# An antibody interface with acyl-CoA-binding domain-containing protein 6

The target is acyl-CoA-binding domain-containing protein 6.

Target sequence: MGLKEEFEEHAEKVNTLTELPSNEDLLILYGLYKQAKFGPVDTSRPGMFSMKERAKWDAWKAVEGKSSEEAMNDYITKVKQLLEVAASKAST

Starting antibody Fv, numbered sequentially along each chain: VH: EVQLLESGGGLVQPGGSLRLTCATSGFTLSRSSMSWVRQAPGKGLEWVSSYDRFYEEYYYADSVKGRFTISRDNSKSTLSLHMNSLRAEDSALYFCAKDSNKRGKGPSFDSWGQGTLVTVSS VL: DIQMTQSPSTLSASVGDRVTITCRASQSLSNFFAWYQQKPGKAPKLLIYTISNLQSGVPSRFSGSGSGTEFTLTISSLQPDDFATYYCQHYRYGASTFGQGTKVEIK

Computed backbone of the complex, before any changes:
Amino acid sequence: MGLKEEFEEHAEKVNTLTELPSNEDLLILYGLYKQAKFGPVDTSRPGMFSMKERAKWDAWKAVEGKSSEEAMNDYITKVKQLLEVAASKAST
Amino acid sequence: EVQLLESGGGLVQPGGSLRLTCATSGFTLSRSSMSWVRQAPGKGLEWVSSYDRFYEEYYYADSVKGRFTISRDNSKSTLSLHMNSLRAEDSALYFCAKDSNKRGKGPSFDSWGQGTLVTVSS
Amino acid sequence: DIQMTQSPSTLSASVGDRVTITCRASQSLSNFFAWYQQKPGKAPKLLIYTISNLQSGVPSRFSGSGSGTEFTLTISSLQPDDFATYYCQHYRYGASTFGQGTKVEIK
């Protein structure tokens, strides 16, 4: 399985979580996903009245220096960590 | 019981606008991924637009980008599709569909409305 | 841009026949792949999710398989209730792609 295929698989696997990750983890995943798929953010930072959209933009901006391959690998790693935590919670 | 009921279809001239509404019940709209899927007469299914609960983002098929806007009113449990600059090829039965969001099922449309018909004709 | 092509477009078969419908993708896909049944005048009904998992209430004569670029829906013994059009679908984060459909006609 190639890197891109593994990345896409994990992008779909995150949808199997019954509980949403923390907002912090969601933003990390969001930024990495956008960087991997679309490269560096190319829009202006949203205005103050769009707080949620600003947080998403900031998360993407924070990873703009990563290559597509680095972003894919980091995304996969983060999803695996979240899946492992979810599995651990189910056992308790 | 999950129920989805589309309304707002009708006959419209090319270049016109319509607003479709999907009334929802039996689940929490704000925590659910939702889609609009259309089917032209005698043709197959075509995905149009989605709301993704995970990233809280809206997505559009290339054929409708810039012309259609999906929105939600969680207090009224309604999903809407605003359609502008309508074209003949937009004529279709428009379905509202709910993603499963259930553990172990993955993304799939497990609930559908009956559809509302949009006819774009000169 | 992902294209999903179903074959055959139309299939005529007798009750009791084994029916196979194939969906081919223009590029390799993840495992979030589903099959739907649609009868005339009705909304689609989910049959199979995640390539091979049977939706609740769907008869066991339906099965799914595949990976990569080729996916298959099989009806092991066609019943009169199976006259319908079948669609494959790949769900990719926030977006979906449907095949063009396969109409199954019962002789």

Structures and outcomes are computed rather than measured, with each effect inferred by comparing modelled interfaces.

## CDR-H2 and the light-chain contacts

Trial 1 combines heavy-chain E57A with light-chain S28Y/S30K/F32L, and is predicted to bind more weakly than the starting design, the first baseline. Heavy-chain E57 originally hydrogen-bonds to target Y30 and forms salt bridges with K34 and K56, which alanine cannot do. Light-chain F32 also gives up an aromatic ring that lies against target E12 and K13. The variant has no reliable modelled pose, and no single substitution can be blamed.

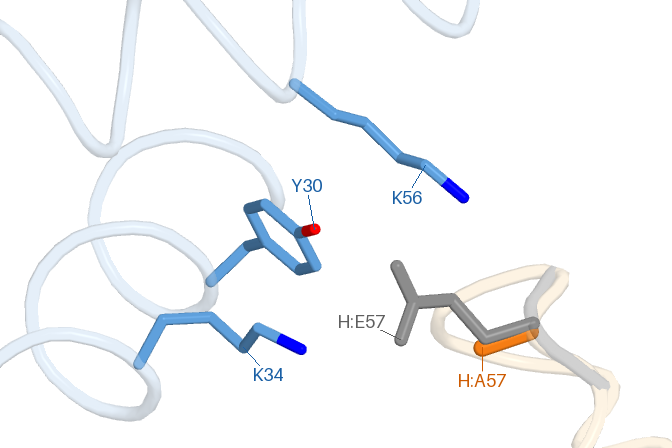
Heavy-chain E57A laid onto the baseline pose beside target Y30, K34 and K56, with the old side chain gray, the new one orange and target residues blue. Here and below, any dashes link polar atoms that lie close in one sampled model; only those that persist from model to model count as bonds in the text.

Trial 2, heavy-chain E57S/R103A with light-chain S30N/R92Y, is also predicted to bind more weakly. Its placement on the target is uncertain. Serine lacks the charge and reach of heavy-chain E57, and tyrosine cannot keep the salt bridge from light-chain R92 to target E8, so lost charge pairing is a plausible cause.

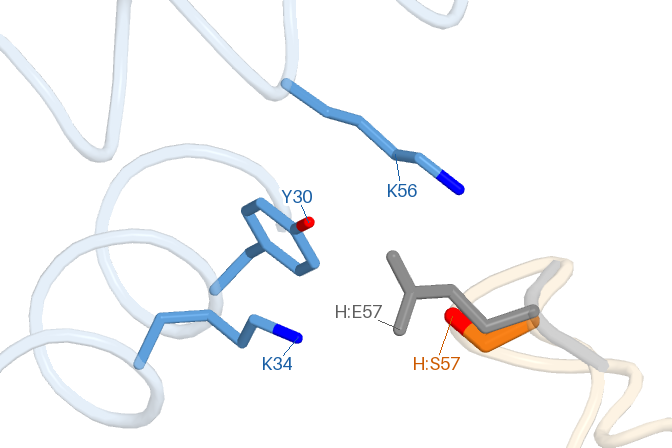
Heavy-chain E57S laid onto the baseline pose, with target Y30, K34 and K56.

Trial 3 makes heavy-chain F54Y/Y55V, and the prediction is weaker binding, again without a dependable pose. In the baseline, heavy-chain F54 rests on a hydrophobic patch of target V14, L20, P21, L26 and L29, while its neighbour Y55 hydrogen-bonds to target Y75. The pair of substitutions adds a hydroxyl at a nonpolar site and removes one that has a partner. Either could be costly.

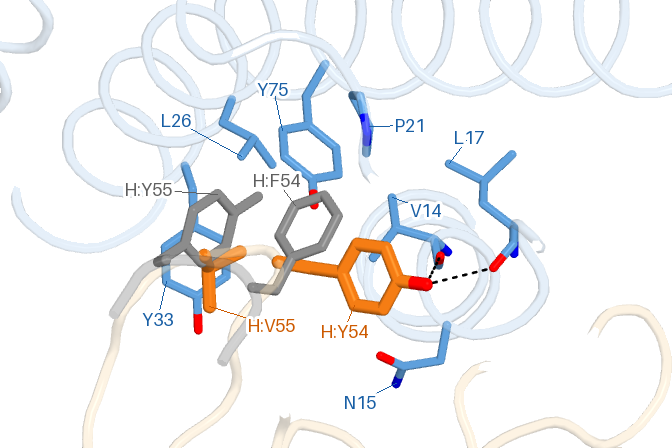
Heavy-chain F54Y/Y55V with target V14, L26, Y33, Y75 and nearby residues.

## The target loop and the hydrophobic patch

With heavy-chain N101P and light-chain Y91L, trial 4 is predicted to bind more tightly. Proline brushes target N15, L17 and T18, where asparagine had no stable contact, while leucine gives up the tyrosine's contact with target E12. Elsewhere, heavy-chain R31 and R53 settle against target L20, and R53 hydrogen-bonds to the backbone of target T18. Proline may stiffen CDR-H3 in a useful shape, although its effect is not isolated. Both substitutions enter the baseline.

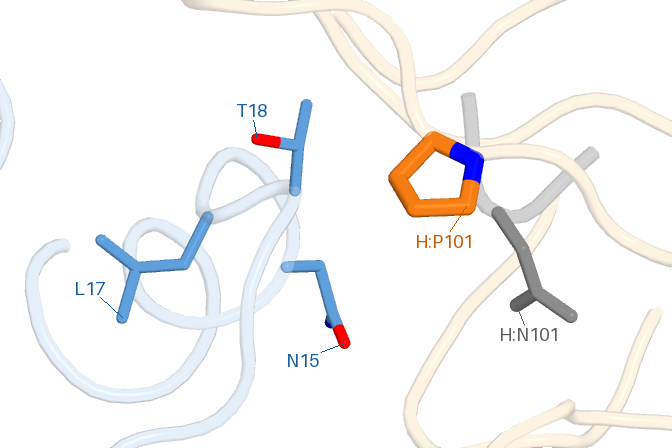
Heavy-chain N101P beside target N15, L17 and T18.

Trial 5, heavy-chain F54A, is predicted to bind more weakly. The phenylalanine now touches target V14, L17, P21, L26 and L29, whereas the alanine variant cannot be placed with confidence. A methyl group is probably too small to engage this patch.

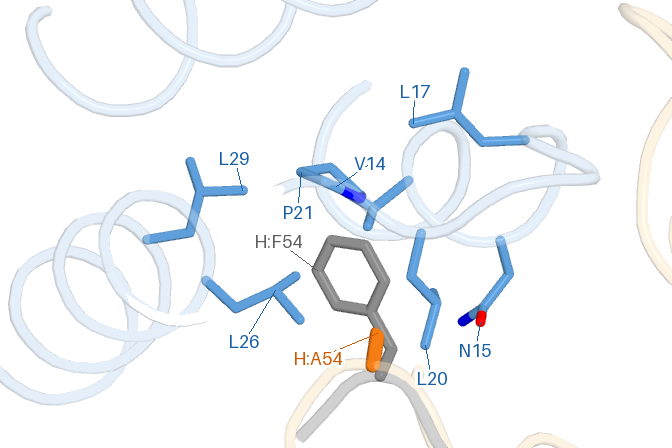
Heavy-chain F54A with target V14, L17, P21, L26 and L29.

In trial 6, heavy-chain F54I is predicted to bind far more tightly and becomes the baseline. The contacts do not explain the gain: of the ring's partners, isoleucine keeps only target V14, and heavy-chain P107 loses contact with target N15. Taken with the alanine result, this suggests that the site needs some hydrophobic bulk but suits a compact, branched shape better than a ring.

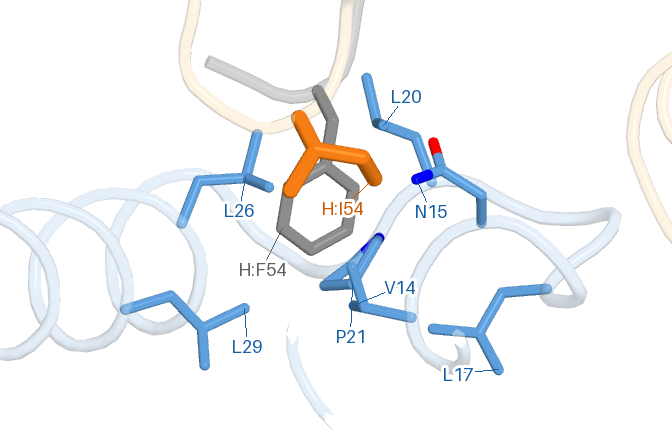
Heavy-chain F54I with target V14, L17, P21, L26 and L29.

## CDR-H3 and the target helices

Heavy-chain R103L, in trial 7, leaves predicted binding about the same. Arginine touches target A90, whereas leucine lies against L17 and A86 and forms a backbone-to-backbone hydrogen bond with T16. Heavy-chain E57 meanwhile loses its hold on target Y30, which may offset the new contacts. The baseline is unchanged.

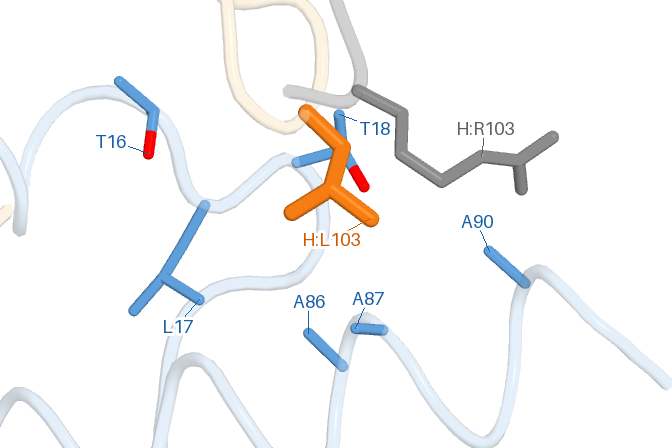
Heavy-chain R103L with target T16, L17, A86 and A90.

Trial 8 pairs heavy-chain R103S with light-chain F32S, with little change in predicted binding. The heavy-chain serine only grazes target T16 and T18. The light-chain serine keeps a faint contact with target E12, where phenylalanine covered E12, N15 and T16. Neither large side chain appears essential in this baseline, which is retained.

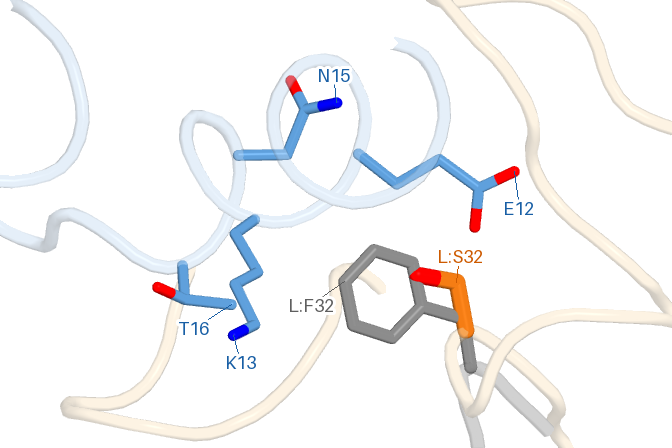
Light-chain F32S with target E12, K13, N15 and T16.

Trial 9, heavy-chain Y55R, is predicted to bind more weakly. Tyrosine lies against target Y33 and Y75 and hydrogen-bonds to the latter, but arginine keeps only Y33. The neighbours suffer too, as heavy-chain E56 loses its packing against target K52 and heavy-chain E57 parts from target Y30. A flexible cation seems a poor replacement for a ring among these aromatic residues.

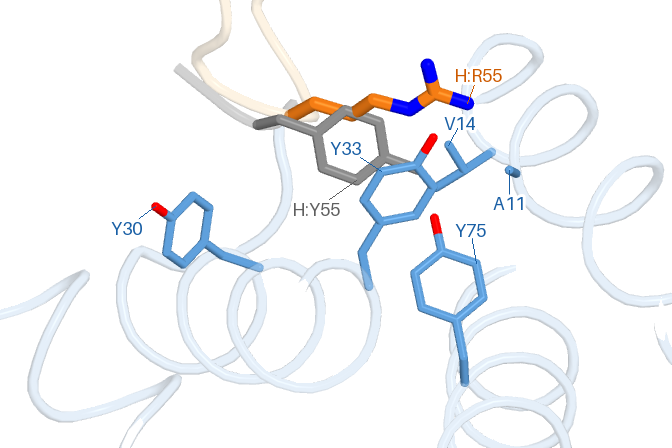
Heavy-chain Y55R with target Y30, Y33 and Y75.

For light-chain L91R, in trial 10, predicted binding is essentially unchanged. Leucine has no lasting contact, and arginine approaches target E12 and N15 without forming a salt bridge. Proximity to an opposite charge is apparently not enough, and the substitution is not kept.

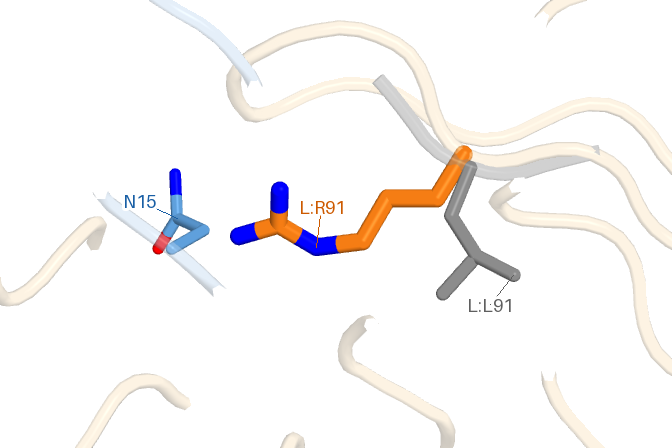
Light-chain L91R beside target N15.

Trial 11 introduces heavy-chain R53D/Y55E and is predicted to bind far more weakly. No trustworthy pose emerges. In the baseline, heavy-chain R53 hydrogen-bonds to the backbone of target L17 and T18, a role that a short carboxylate is ill suited to fill. Glutamate also removes the ring that meets target Y33 and Y75, and both new acids join an already acidic CDR-H2.

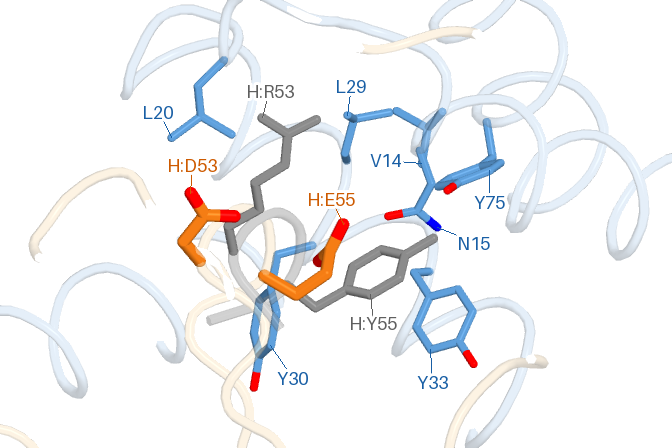
Heavy-chain R53D/Y55E laid onto the baseline pose, with target N15, L20, Y33 and Y75.

## CDR-L3 and the surface around target E12

Trial 12 joins heavy-chain R103L/P107L to light-chain L91R/Y93F. It is predicted to bind more tightly, and all four substitutions pass into the baseline. Heavy-chain L103 bonds through its backbone to target T16 and lies against L17, A86 and A87, while heavy-chain L107 reaches target N15, which proline did not steadily touch. Heavy-chain D52 and R53 gain hydrogen bonds to that same asparagine.

Light-chain R91 now forms a salt bridge with target E12. Light-chain F93 spreads across target F7, E8, A11, Y33 and K37, where tyrosine met only A11 and E12, perhaps because a ring without a hydroxyl is easier to bury. Heavy-chain R103L and light-chain L91R were each neutral alone, so the gain may come from the other two substitutions or from the combination.

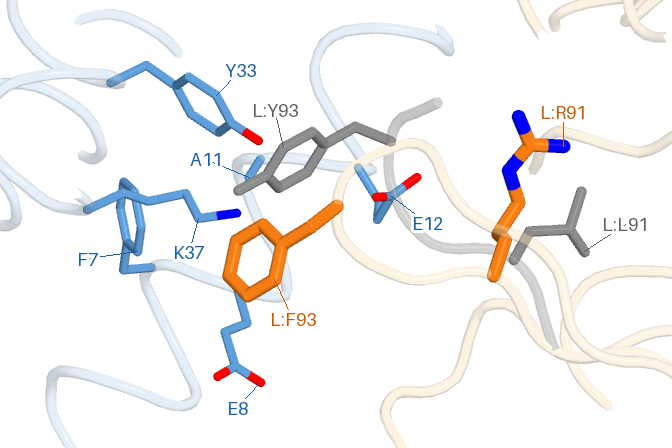
Light-chain L91R/Y93F, with the old binder laid onto the new pose, beside target F7, E8, A11, E12, Y33 and K37.

Light-chain N31K, in trial 13, makes no appreciable difference to predicted binding and is not carried forward. Asparagine skims target E9, while lysine ends up near the like charge of target K13. At this peripheral position, solvent may screen the repulsion.

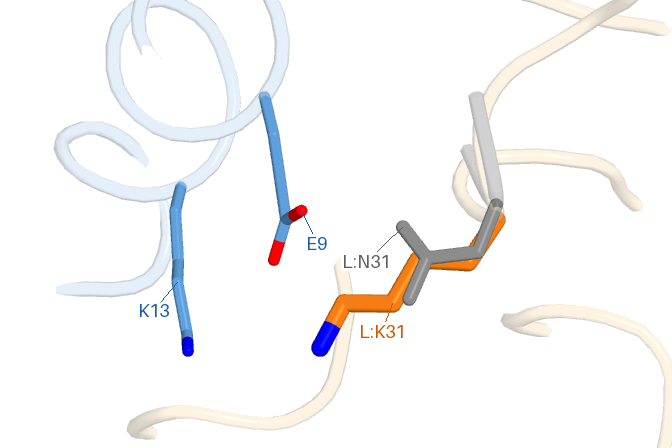
Light-chain N31K with target E9 and K13.

## The contacts around target N15

Trial 14 combines heavy-chain R53H with light-chain R91N, and much weaker binding is predicted. The variant's pose is unresolved. Heavy-chain R53 had hydrogen-bonded to the side chain of target N15 and to the backbone of N15 and L17, a span that histidine is unlikely to match. Asparagine cannot preserve the salt bridge with target E12. The two losses cannot be separated.

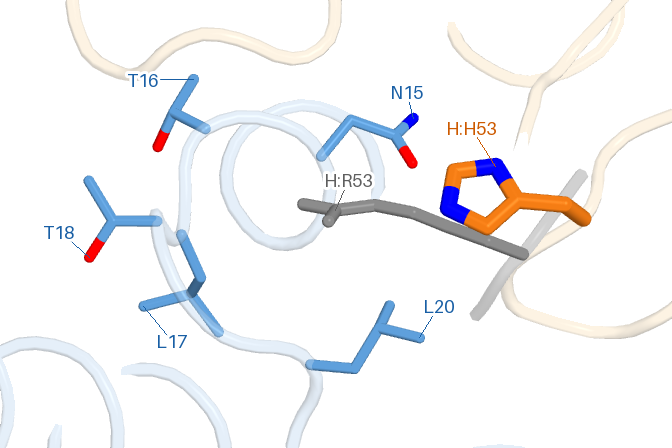
Heavy-chain R53H with target N15, L17, T18 and L20.

Trial 15, heavy-chain D52M, is predicted to bind far more weakly. Aspartate hydrogen-bonds to target N15, whereas methionine hardly reaches it. Further hydrogen bonds disappear between heavy-chain R53, Y55 and E57 and, respectively, the target's N15 backbone, A11 backbone and Y30. The small acid therefore seems to organize CDR-H2 as well as contact the target.

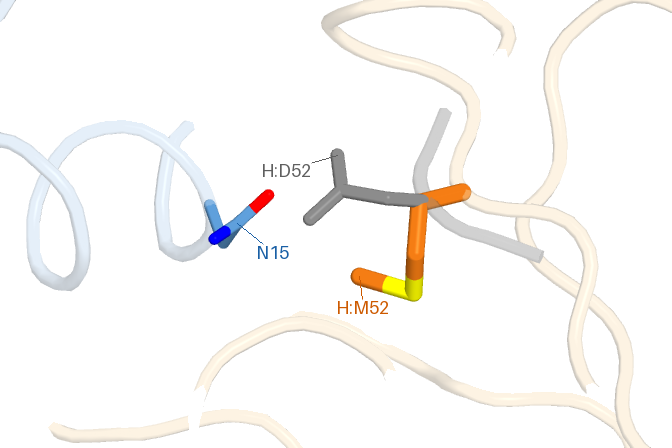
Heavy-chain D52M beside target N15.

In trial 16, heavy-chain L103R/L107P restores two starting residues, and the design is predicted to bind more weakly. Proline still touches target N15, but arginine merely brushes T18, giving up leucine's contacts with L17, A86 and A87. Heavy-chain positions 103 and 104 both lose their backbone hydrogen bonds to target T16. The leucines thus appear to help as a pair in this setting.

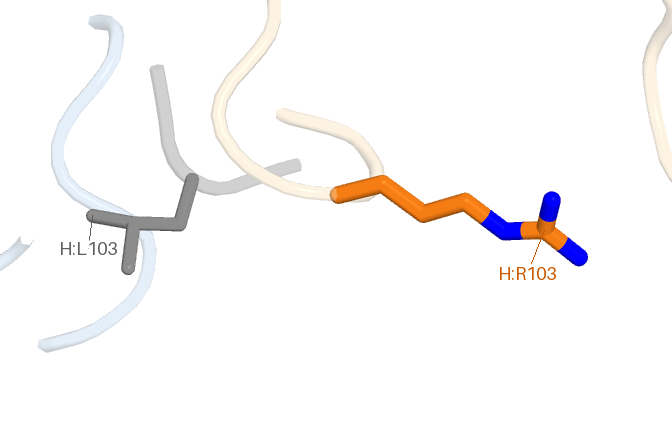
Heavy-chain L103R, with the old binder laid onto the new pose.

Trial 17, heavy-chain S33Q/I54L/E56D/P101T, is predicted to bind far more weakly. Leucine keeps isoleucine's contacts with target V14, N15 and L26, and aspartate keeps the salt bridge to target K52. Threonine, however, retains only target T16 of proline's partners, losing L17 and T18. Glutamine gains a hydrogen bond to target N15 as heavy-chain D52 loses its own, and heavy-chain E57 loses its salt bridge to target K34. Even conservative-looking substitutions may together upset the polar network, though the cause is not isolated.

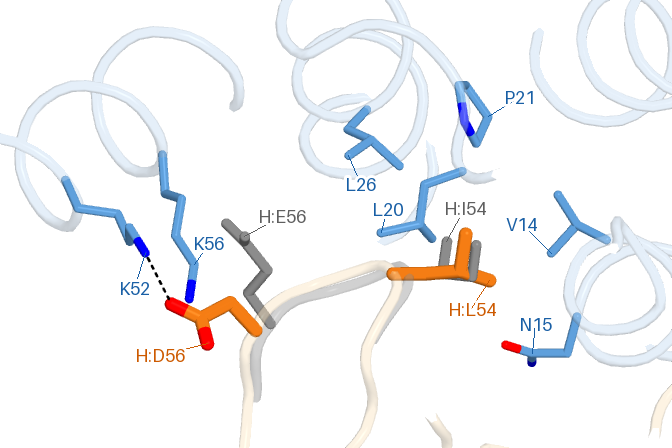
Heavy-chain I54L/E56D with target V14, N15, L26, K52 and K56.

## What the target asks of a binder

The best design comes from trial 12 and is predicted to bind far more tightly than the start, with a confidently modelled interface. It carries heavy-chain F54I/N101P/R103L/P107L and light-chain Y91R/Y93F.

Its sequence is: VH: EVQLLESGGGLVQPGGSLRLTCATSGFTLSRSSMSWVRQAPGKGLEWVSSYDRIYEEYYYADSVKGRFTISRDNSKSTLSLHMNSLRAEDSALYFCAKDSPKLGKGLSFDSWGQGTLVTVSS VL: DIQMTQSPSTLSASVGDRVTITCRASQSLSNFFAWYQQKPGKAPKLLIYTISNLQSGVPSRFSGSGSGTEFTLTISSLQPDDFATYYCQHRRFGASTFGQGTKVEIK

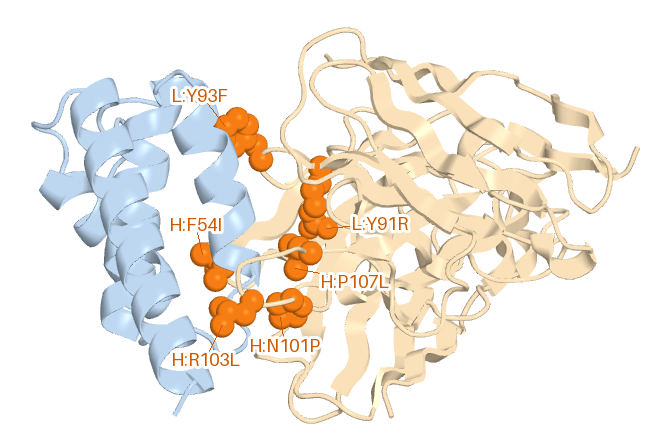
The final complex, with the target pale blue, the binder pale orange and side chains that differ from the start as orange spheres.

The predictions favor an interface centred on CDR-H2. Single substitutions give the clearest evidence, supporting heavy-chain D52 as a small polar partner for target N15, heavy-chain I54 as a branched hydrophobe beside target V14, and heavy-chain Y55 as an aromatic hydrogen-bonding partner for target Y75. Combined substitutions and modelled contacts also support heavy-chain R53 along the target's N15–L17 backbone, and glutamates at heavy-chain 56 and 57 facing target K52 and K34.

Around this core, on evidence from combinations, the predictions favor proline at heavy-chain 101 and leucines at 103 and 107, covering target N15 to T18 and reaching A86 and A87. On the light chain, they favor arginines at 91 and 92 opposite target E12 and E8, and phenylalanine at 93 against target F7 and Y33.

They disfavor methionine at heavy-chain 52, alanine at 54 and arginine at 55, along with combinations that remove heavy-chain R53 or E57. Added contacts alone are a poor guide to predicted binding, especially when they come at the expense of the hydrogen bonds around target N15.